Interviewer: A tryptophan stands out on a strand of this target, beside a helical stretch. The protein is an EthD family reductase from Shimazuella, possibly a single domain of it, and the binder is an 88-residue minibinder.

Target: MYKLLILFKKPENEEEFEHFYYEEFIPLAVNIDGLERMELTKIKPPFGIARDIPSPFDLQIEFYFQTKQTFQFFINESELGQEFQEKLSSYTAPIYTLAWGQTEVISKSEIVARYNEHLIRSSSQ

Starting binder: GQRFDGDFDLFFLLDALQKGLLPDNSASISLDGGVRVDVVVDPDRGIIRIRVNDKTFVYDKNDPDFTWAQIIRDVFDAVRAAKAALAQ

Predicted complex (target, then binder):
Amino acid sequence: MYKLLILFKKPENEEEFEHFYYEEFIPLAVNIDGLERMELTKIKPPFGIARDIPSPFDLQIEFYFQTKQTFQFFINESELGQEFQEKLSSYTAPIYTLAWGQTEVISKSEIVARYNEHLIRSSSQ
Amino acid sequence: GQRFDGDFDLFFLLDALQKGLLPDNSASISLDGGVRVDVVVDPDRGIIRIRVNDKTFVYDKNDPDFTWAQIIRDVFDAVRAAKAALAQ
Repeated sequence: MYKLLILFKKPENEEEFEHFYYEEFIPLAVNIDGLERMELTKIKPPFGIARDIPSPFDLQIEFYFQTKQTFQFFINESELGQEFQEKLSSYTAPIYTLAWGQTEVISKSEIVARYNEHLIRSSSQ
Repeated sequence: GQRFDGDFDLFFLLDALQKGLLPDNSASISLDGGVRVDVVVDPDRGIIRIRVNDKTFVYDKNDPDFTWAQIIRDVFDAVRAAKAALAQ
């Protein structure tokens, strides 16, 4: 599964950002072909400190795509991908950053299995 | 970037360009269907040159009409046009 990660810093005007989010960002997101889900995480600053320096990020959005092909189409040629990047660039240019990657979901039972295999291999006796 | 298969790079190429993060002020990516995008920046003059296959765009950051949205539109349009032409 492939994902697009979008990180926003805290906006100077939260009401203006909320308007952008519900009137510009979400309407585009609902039309993305091959989008499996969106995850939204409100990021809390490190406790007490980030003290002189606030948390660099306030909001994390992740778009999950079912296939490599739908992700490639969105980010490289789709009209929605173009419009999405234009809106990010025009409104939020100073406050967002992007990343992407292939994700692997590892269940706890798989973590345990992988660790047990490691222990067996490390056992020379 | 070129550290990820190149297949996913247009969105991030344009984002890195906008943020001034291109190593050596240049980058090249290859997309599906035989489309290549090349970017060169002259930061001292504020000039951005972008080529999509045979089509070249030149932008001047000091132009009062300069926008990143125009660059994004031009490059996506050119990529779609280049893919359509090569599919013929």

How do they meet?

Designer: Every structure and effect on binding here is a computed prediction, not a measurement. That tryptophan, the target's W100, touches binder F4, F8 and F12. The binder's first helix sets F11 among the target's I75, F84, Q85 and L98, while its second helix lies along the target's helical stretch from I75 to E86.

Interviewer: What is your verdict on binder mutations Q18->I, K19->R and D32->N together, against the starting design as incumbent?

Designer: Unfavourable; predicted binding goes down. In the first helix, Q18 grazes the target's S89 and Y96, and K19 hydrogen-bonds to the Y96 backbone. D32, in a loop, has no lasting contact. The mutant has no reliable pose, and no single mutation can be blamed.

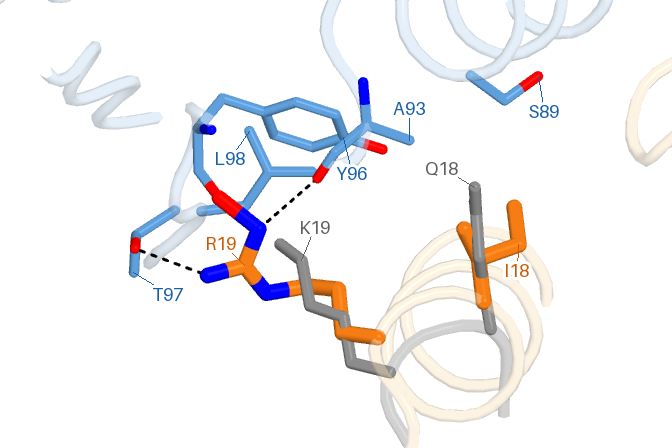
K19->R and Q18->I near target S89, Y96 and L98, with old side chains gray, new ones orange and target residues blue. Each close-up shows one of several predicted models, with close polar atoms joined by dashes; the discussion ignores those that don't recur across predictions.

Interviewer: Suppose I say D9->V impairs recognition of the target. True?

Designer: True, recognition is predicted to suffer. D9, in the loop before the first helix, only brushes the target's I75, N76 and W100, yet with valine the placement becomes uncertain. A branched, nonpolar side chain may suit the entrance to this helix poorly.

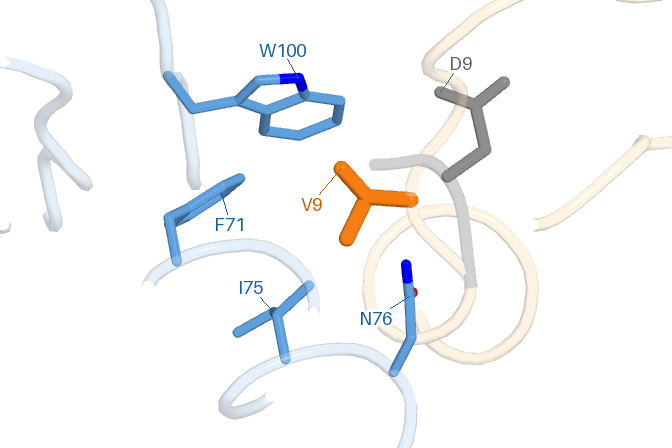
D9->V beside target I75, N76 and W100.

Interviewer: Does I72->F give the target a stronger partner than the incumbent?

Designer: No, a far weaker one, by prediction. I72, on the second helix, rests against the target's Q85 and E86. With phenylalanine no dependable pose emerges, perhaps because the ring is too large for the space between the helices.

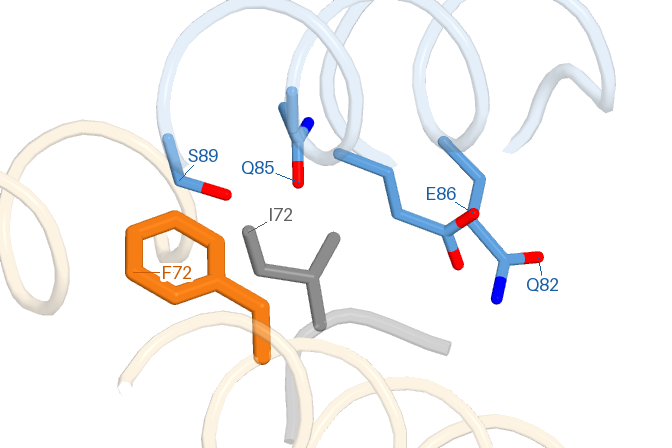
I72->F facing target Q82, Q85, E86 and S89.

Interviewer: Is the mutant with D9->N, L10->M and D77->A an improvement?

Designer: Yes, a predicted improvement, and it becomes the incumbent. N9 settles against the target's I75, which D9 only skims. M10 keeps leucine's contact and backbone hydrogen bond with the target's N76, and A77, in the second helix, stays marginal to the target's Q82. Binder D7 gains a backbone hydrogen bond to target W100, while binder F11 reaches target L88 but loses its backbone bond with I75. Shedding negative charge near an acidic target helix may help, though the credit is shared.

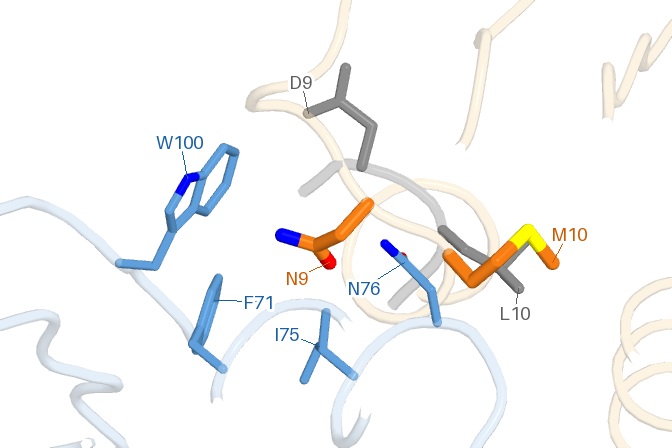
D9->N and L10->M near target I75, N76 and W100.

Interviewer: After K19->I, does binding go down?

Designer: Yes, it is expected to go down. Isoleucine cannot replace lysine's hydrogen bond to the target's Y96 backbone and finds no stable contact. Binder F8 also leaves target W100, and binder D15 leaves target L98. The lysine seems to tether this end of the helix.

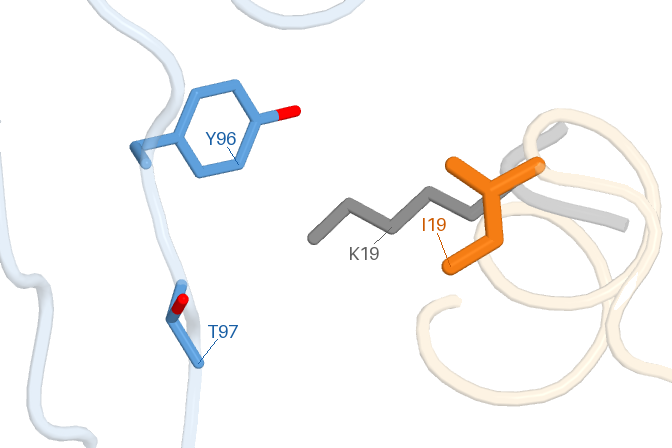
K19->I beside target Y96 and T97.

Interviewer: How would you judge F12->L, L31->K and R73->V together?

Designer: Very unfavourable; computed binding falls sharply. In the incumbent, F12 leans on the target's W100, L31 on the first strand meets the target's N76, and R73 forms a salt bridge with the target's E86. The mutant cannot be placed reliably. Losing the ring, burying a charge or losing the salt bridge could each contribute.

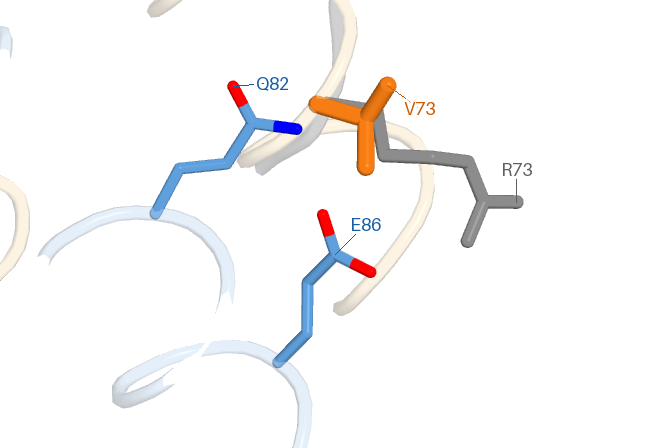
R73->V near target Q82 and E86, with the mutant laid onto the earlier design's pose.

Interviewer: Combining F11->Y, L14->V and D32->Q would impair recognition. Is that true?

Designer: True, and the predicted damage is large. F11 sits in a mostly hydrophobic pocket of the target's I75, F84, Q85, L88 and L98. L14 lies against the target's Q85, and D32 grazes its Q72. The mutant's pose is unresolved. A buried hydroxyl could be costly, as could helix-unfriendly valine, but neither is isolated.

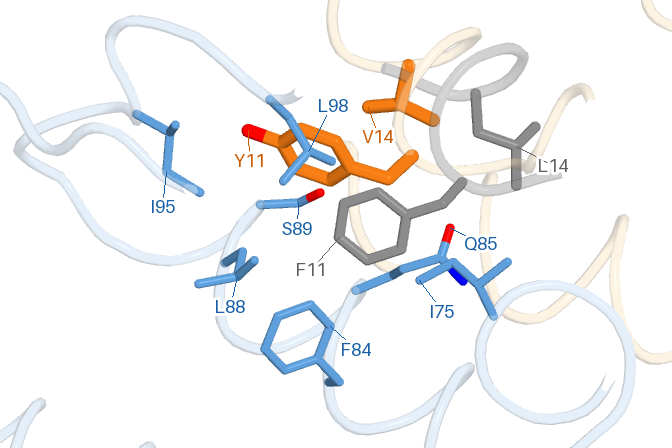
F11->Y and L14->V near target I75, F84, Q85, L88 and L98.

Interviewer: Would M10->F make a stronger partner?

Designer: No, the prediction is a much weaker one. M10, at the start of the first helix, nestles against the target's N76 and bonds to it through the backbone. Phenylalanine yields no trustworthy pose; a rigid ring may prevent that close approach.

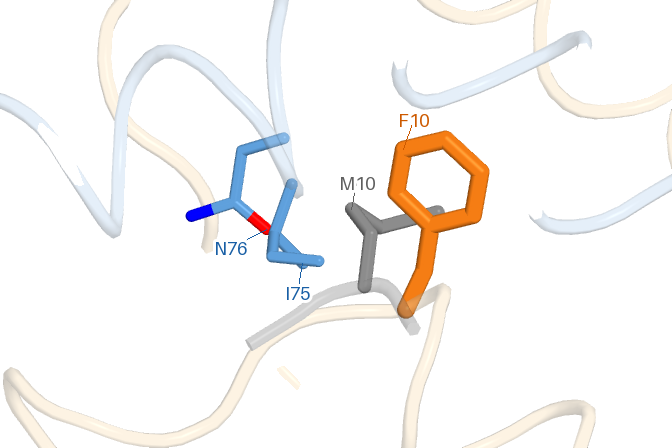
M10->F beside target I75 and N76.

Interviewer: Does A69->D improve on the incumbent?

Designer: No, it is a large step backward in predicted binding. A69, on the second helix, lightly touches the target's E86 and S89, and with aspartate the pose is uncertain. A carboxylate there would plausibly repel E86, so even a marginal position can be restrictive.

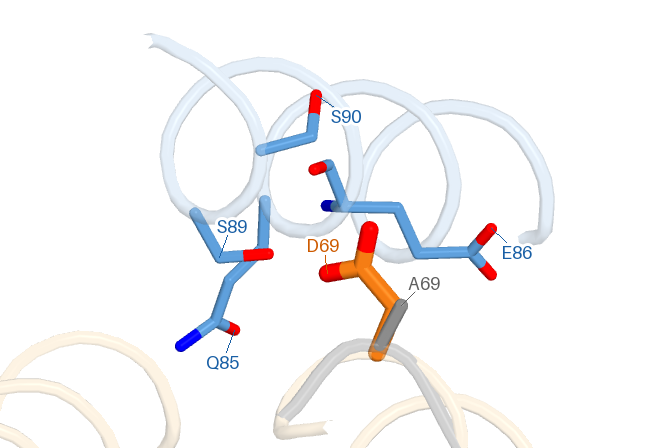
A69->D near target E86 and S89, with the mutant laid onto the earlier design's pose.

Interviewer: Does binding drop with R80->H?

Designer: Yes, steeply, as modelled. From the second helix, R80 lies along the target's E77 and hydrogen-bonds to its backbone and to the target's Q82. The histidine mutant finds no convincing pose. Shorter and mostly uncharged, histidine probably cannot span those partners.

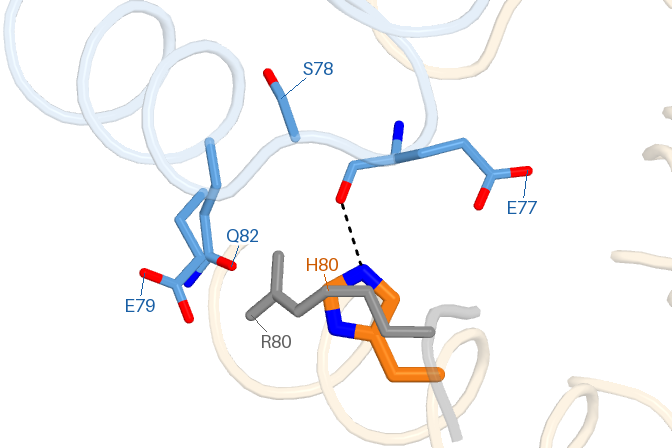
R80->H near target E77, S78, E79 and Q82.

Interviewer: What is the verdict on M10->L?

Designer: Favourable; predicted binding rises, and this is the new incumbent. The restored leucine holds the target's N76 as methionine does. Binder F11 regains its backbone bond with target I75 while leaving L88, binder Q18 hydrogen-bonds to target S89, and binder D7 trades its bond to target W100 for simple contact. Leucine may seat the helix better. This suggests the earlier gain comes from N9, A77 or both, which stay.

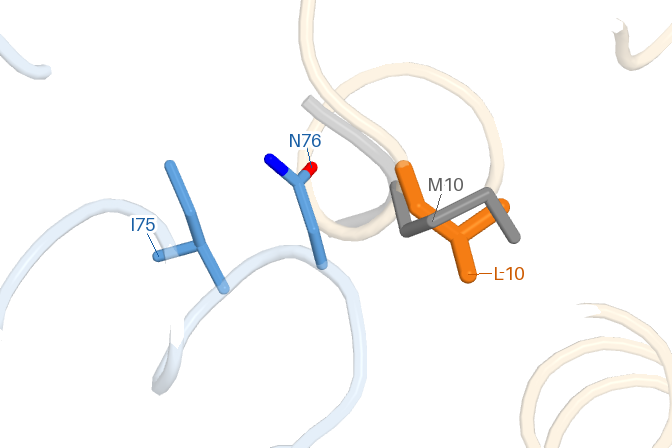
M10->L beside target I75 and N76.

Interviewer: True or false: D15->Q, Q18->R and K83->R together impair recognition?

Designer: True, severely, in the prediction. D15 hydrogen-bonds to the target's Y96 and touches its L98, whereas Q15 merely skims its S89. R18 stays against S89, now bonding to its backbone, and R83 preserves the salt bridge with the target's E77. Despite new contacts with target W100 and L88, binder F11 loses its backbone bonds with target I75 and Q85. The first helix may be displaced, though the cause is not isolated.

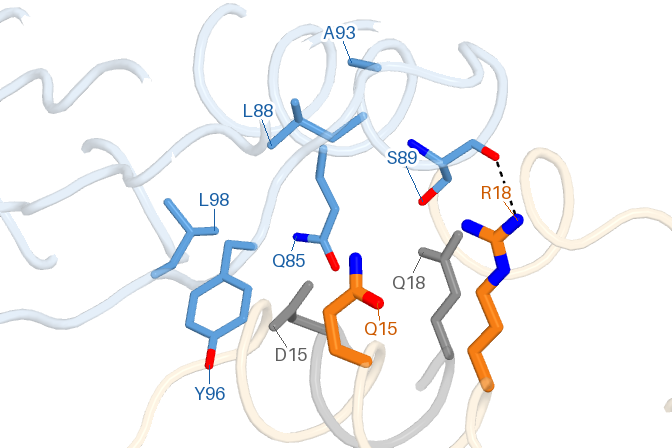
Q18->R and D15->Q near target S89, Y96 and L98.

Interviewer: Does the target get a stronger partner from K61->E?

Designer: No, a roughly equivalent one is predicted, so the incumbent stays. Neither side chain engages the target from this loop, which probably explains why reversing the charge matters so little.

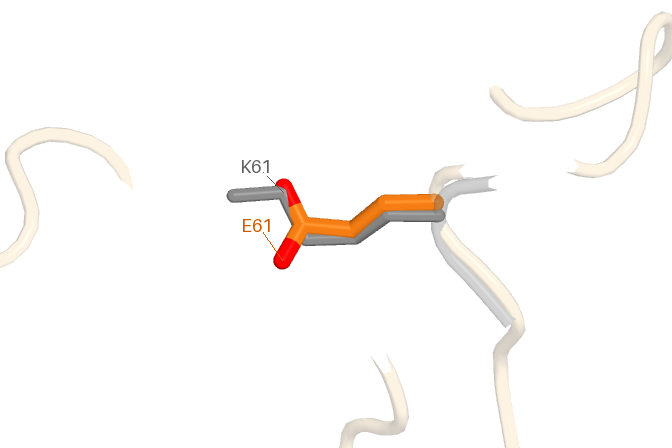
K61->E, with no target residue close enough to be drawn.

Interviewer: Is I72->V an improvement?

Designer: No, it is a predicted step backward. Valine touches the same target residues as isoleucine, Q82, Q85 and E86, so the contacts alone don't explain it. With one carbon fewer it may fill the space less well. Since phenylalanine also loses, size appears tightly constrained.

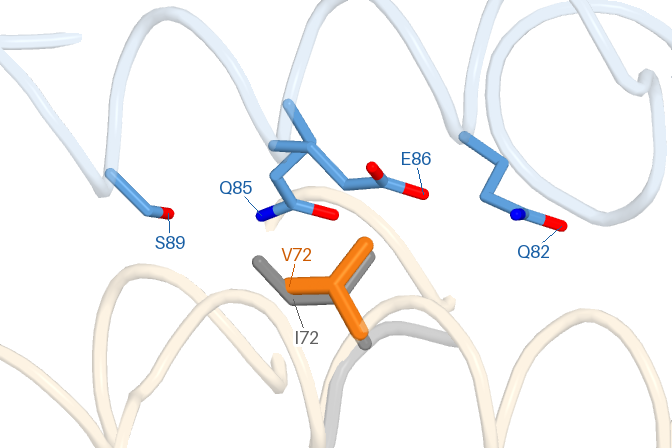
I72->V facing target Q82, Q85, E86 and S89.

Interviewer: With F4->Q, D32->K and F76->Y, does binding go down?

Designer: Yes, computed binding goes far down. Position 4 makes no persistent contact before or after, and K32 loses a faint touch on the target's Q72. Binder F76 covers the target's I75, N76, E77, G81 and Q82, but tyrosine keeps only Q82 and adds a hydrogen bond to Q85. Binder L10 lets go of target N76, binder N9 shifts there from I75, and binder F12 meets I75. The hydroxyl is a plausible but unproven cause.

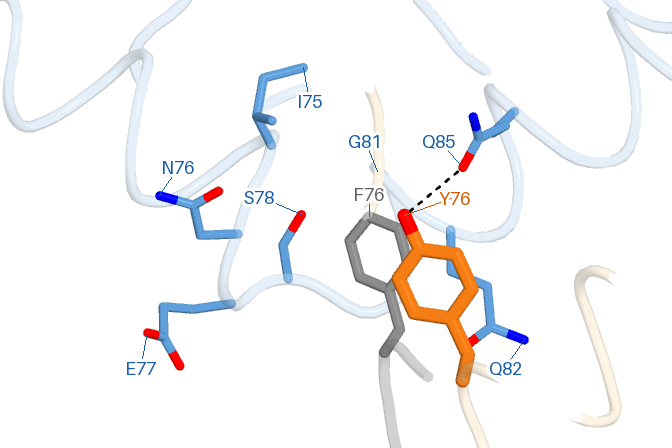
F76->Y near target I75, N76, E77, G81, Q82 and Q85.

Interviewer: What verdict would you give F11->M?

Designer: Favourable; binding is expected to go up, and the mutant becomes the incumbent. Methionine keeps the contacts with the target's I75, F84, Q85 and L98 and the backbone bonds with I75 and Q85, and also reaches the target's F74 and G81. Its flexible chain probably follows the pocket better than a flat ring.

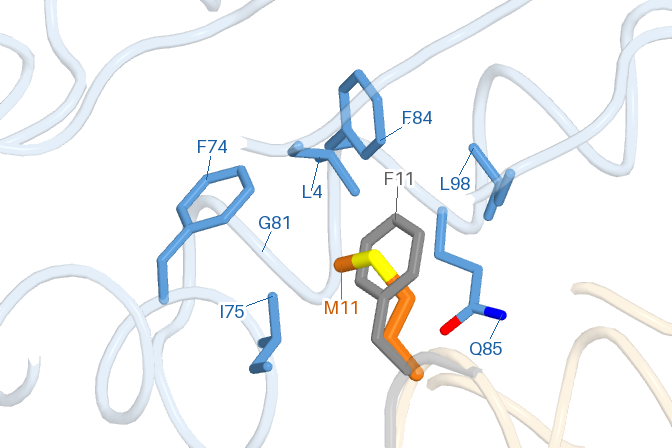
F11->M among target F74, I75, G81, F84, Q85 and L98.

Interviewer: L31->D, R36->S and K61->E together would impair recognition. True?

Designer: Not true; predicted recognition stays about steady, and the mutations are not kept. Position 31 gives up a light touch on the target's N76, while binder F8 gains contact and a backbone hydrogen bond there. Position 36, on the second strand, and position 61 remain off the interface.

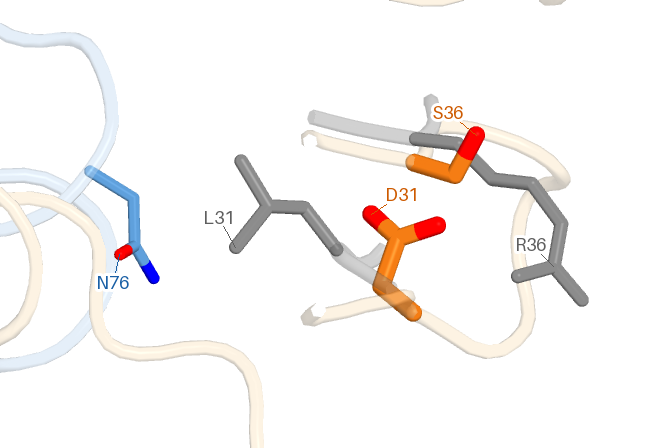
L31->D and R36->S, with target N76.

Interviewer: Which design comes out best overall?

Designer: The one carrying D9->N, F11->M and D77->A, with leucine back at position 10. It is predicted to bind far better than the start, with a confidently modelled interface.

Final binder: GQRFDGDFNLMFLLDALQKGLLPDNSASISLDGGVRVDVVVDPDRGIIRIRVNDKTFVYDKNDPDFTWAQIIRDVFAAVRAAKAALAQ

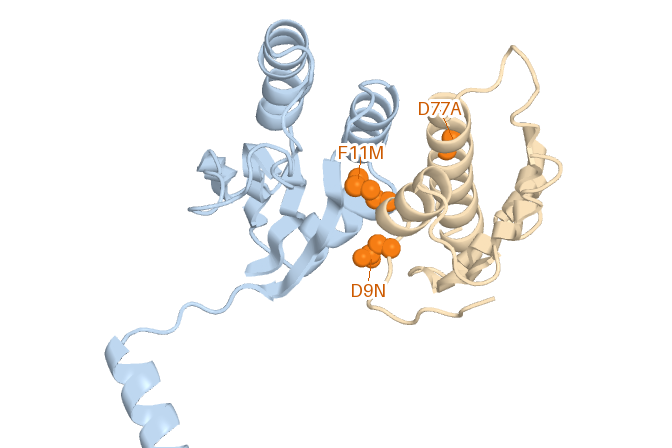
The final complex, target pale blue and binder pale orange, with side chains that differ from the start as orange spheres.

Interviewer: What does this target want from a binder?

Designer: The predictions favour a hydrophobic centre with closely fitted side chains. Methionine at binder position 11 fills the pocket lined by target F74, I75, F84 and L98. Leucine at 10 sits against target N76, and isoleucine at 72 against target Q82, Q85 and E86. Asparagine at 9 and alanine at 77 are favoured as a pair. F12, at target W100, and F76, over the target helix, look worth keeping, though neither is changed alone.

Around that centre, the predictions favour long, positive side chains: K19 for the target's Y96 backbone and R80 for its E77 and Q82. R73 and K83 add salt bridges to target E86 and E77, with less direct support.

They disfavour aromatic rings at 10 and 72, valine at 9 or 72, aspartate at 69, and replacements at 19 or 80 that lose the polar reach. Changes off the interface, such as at 61, appear to offer little.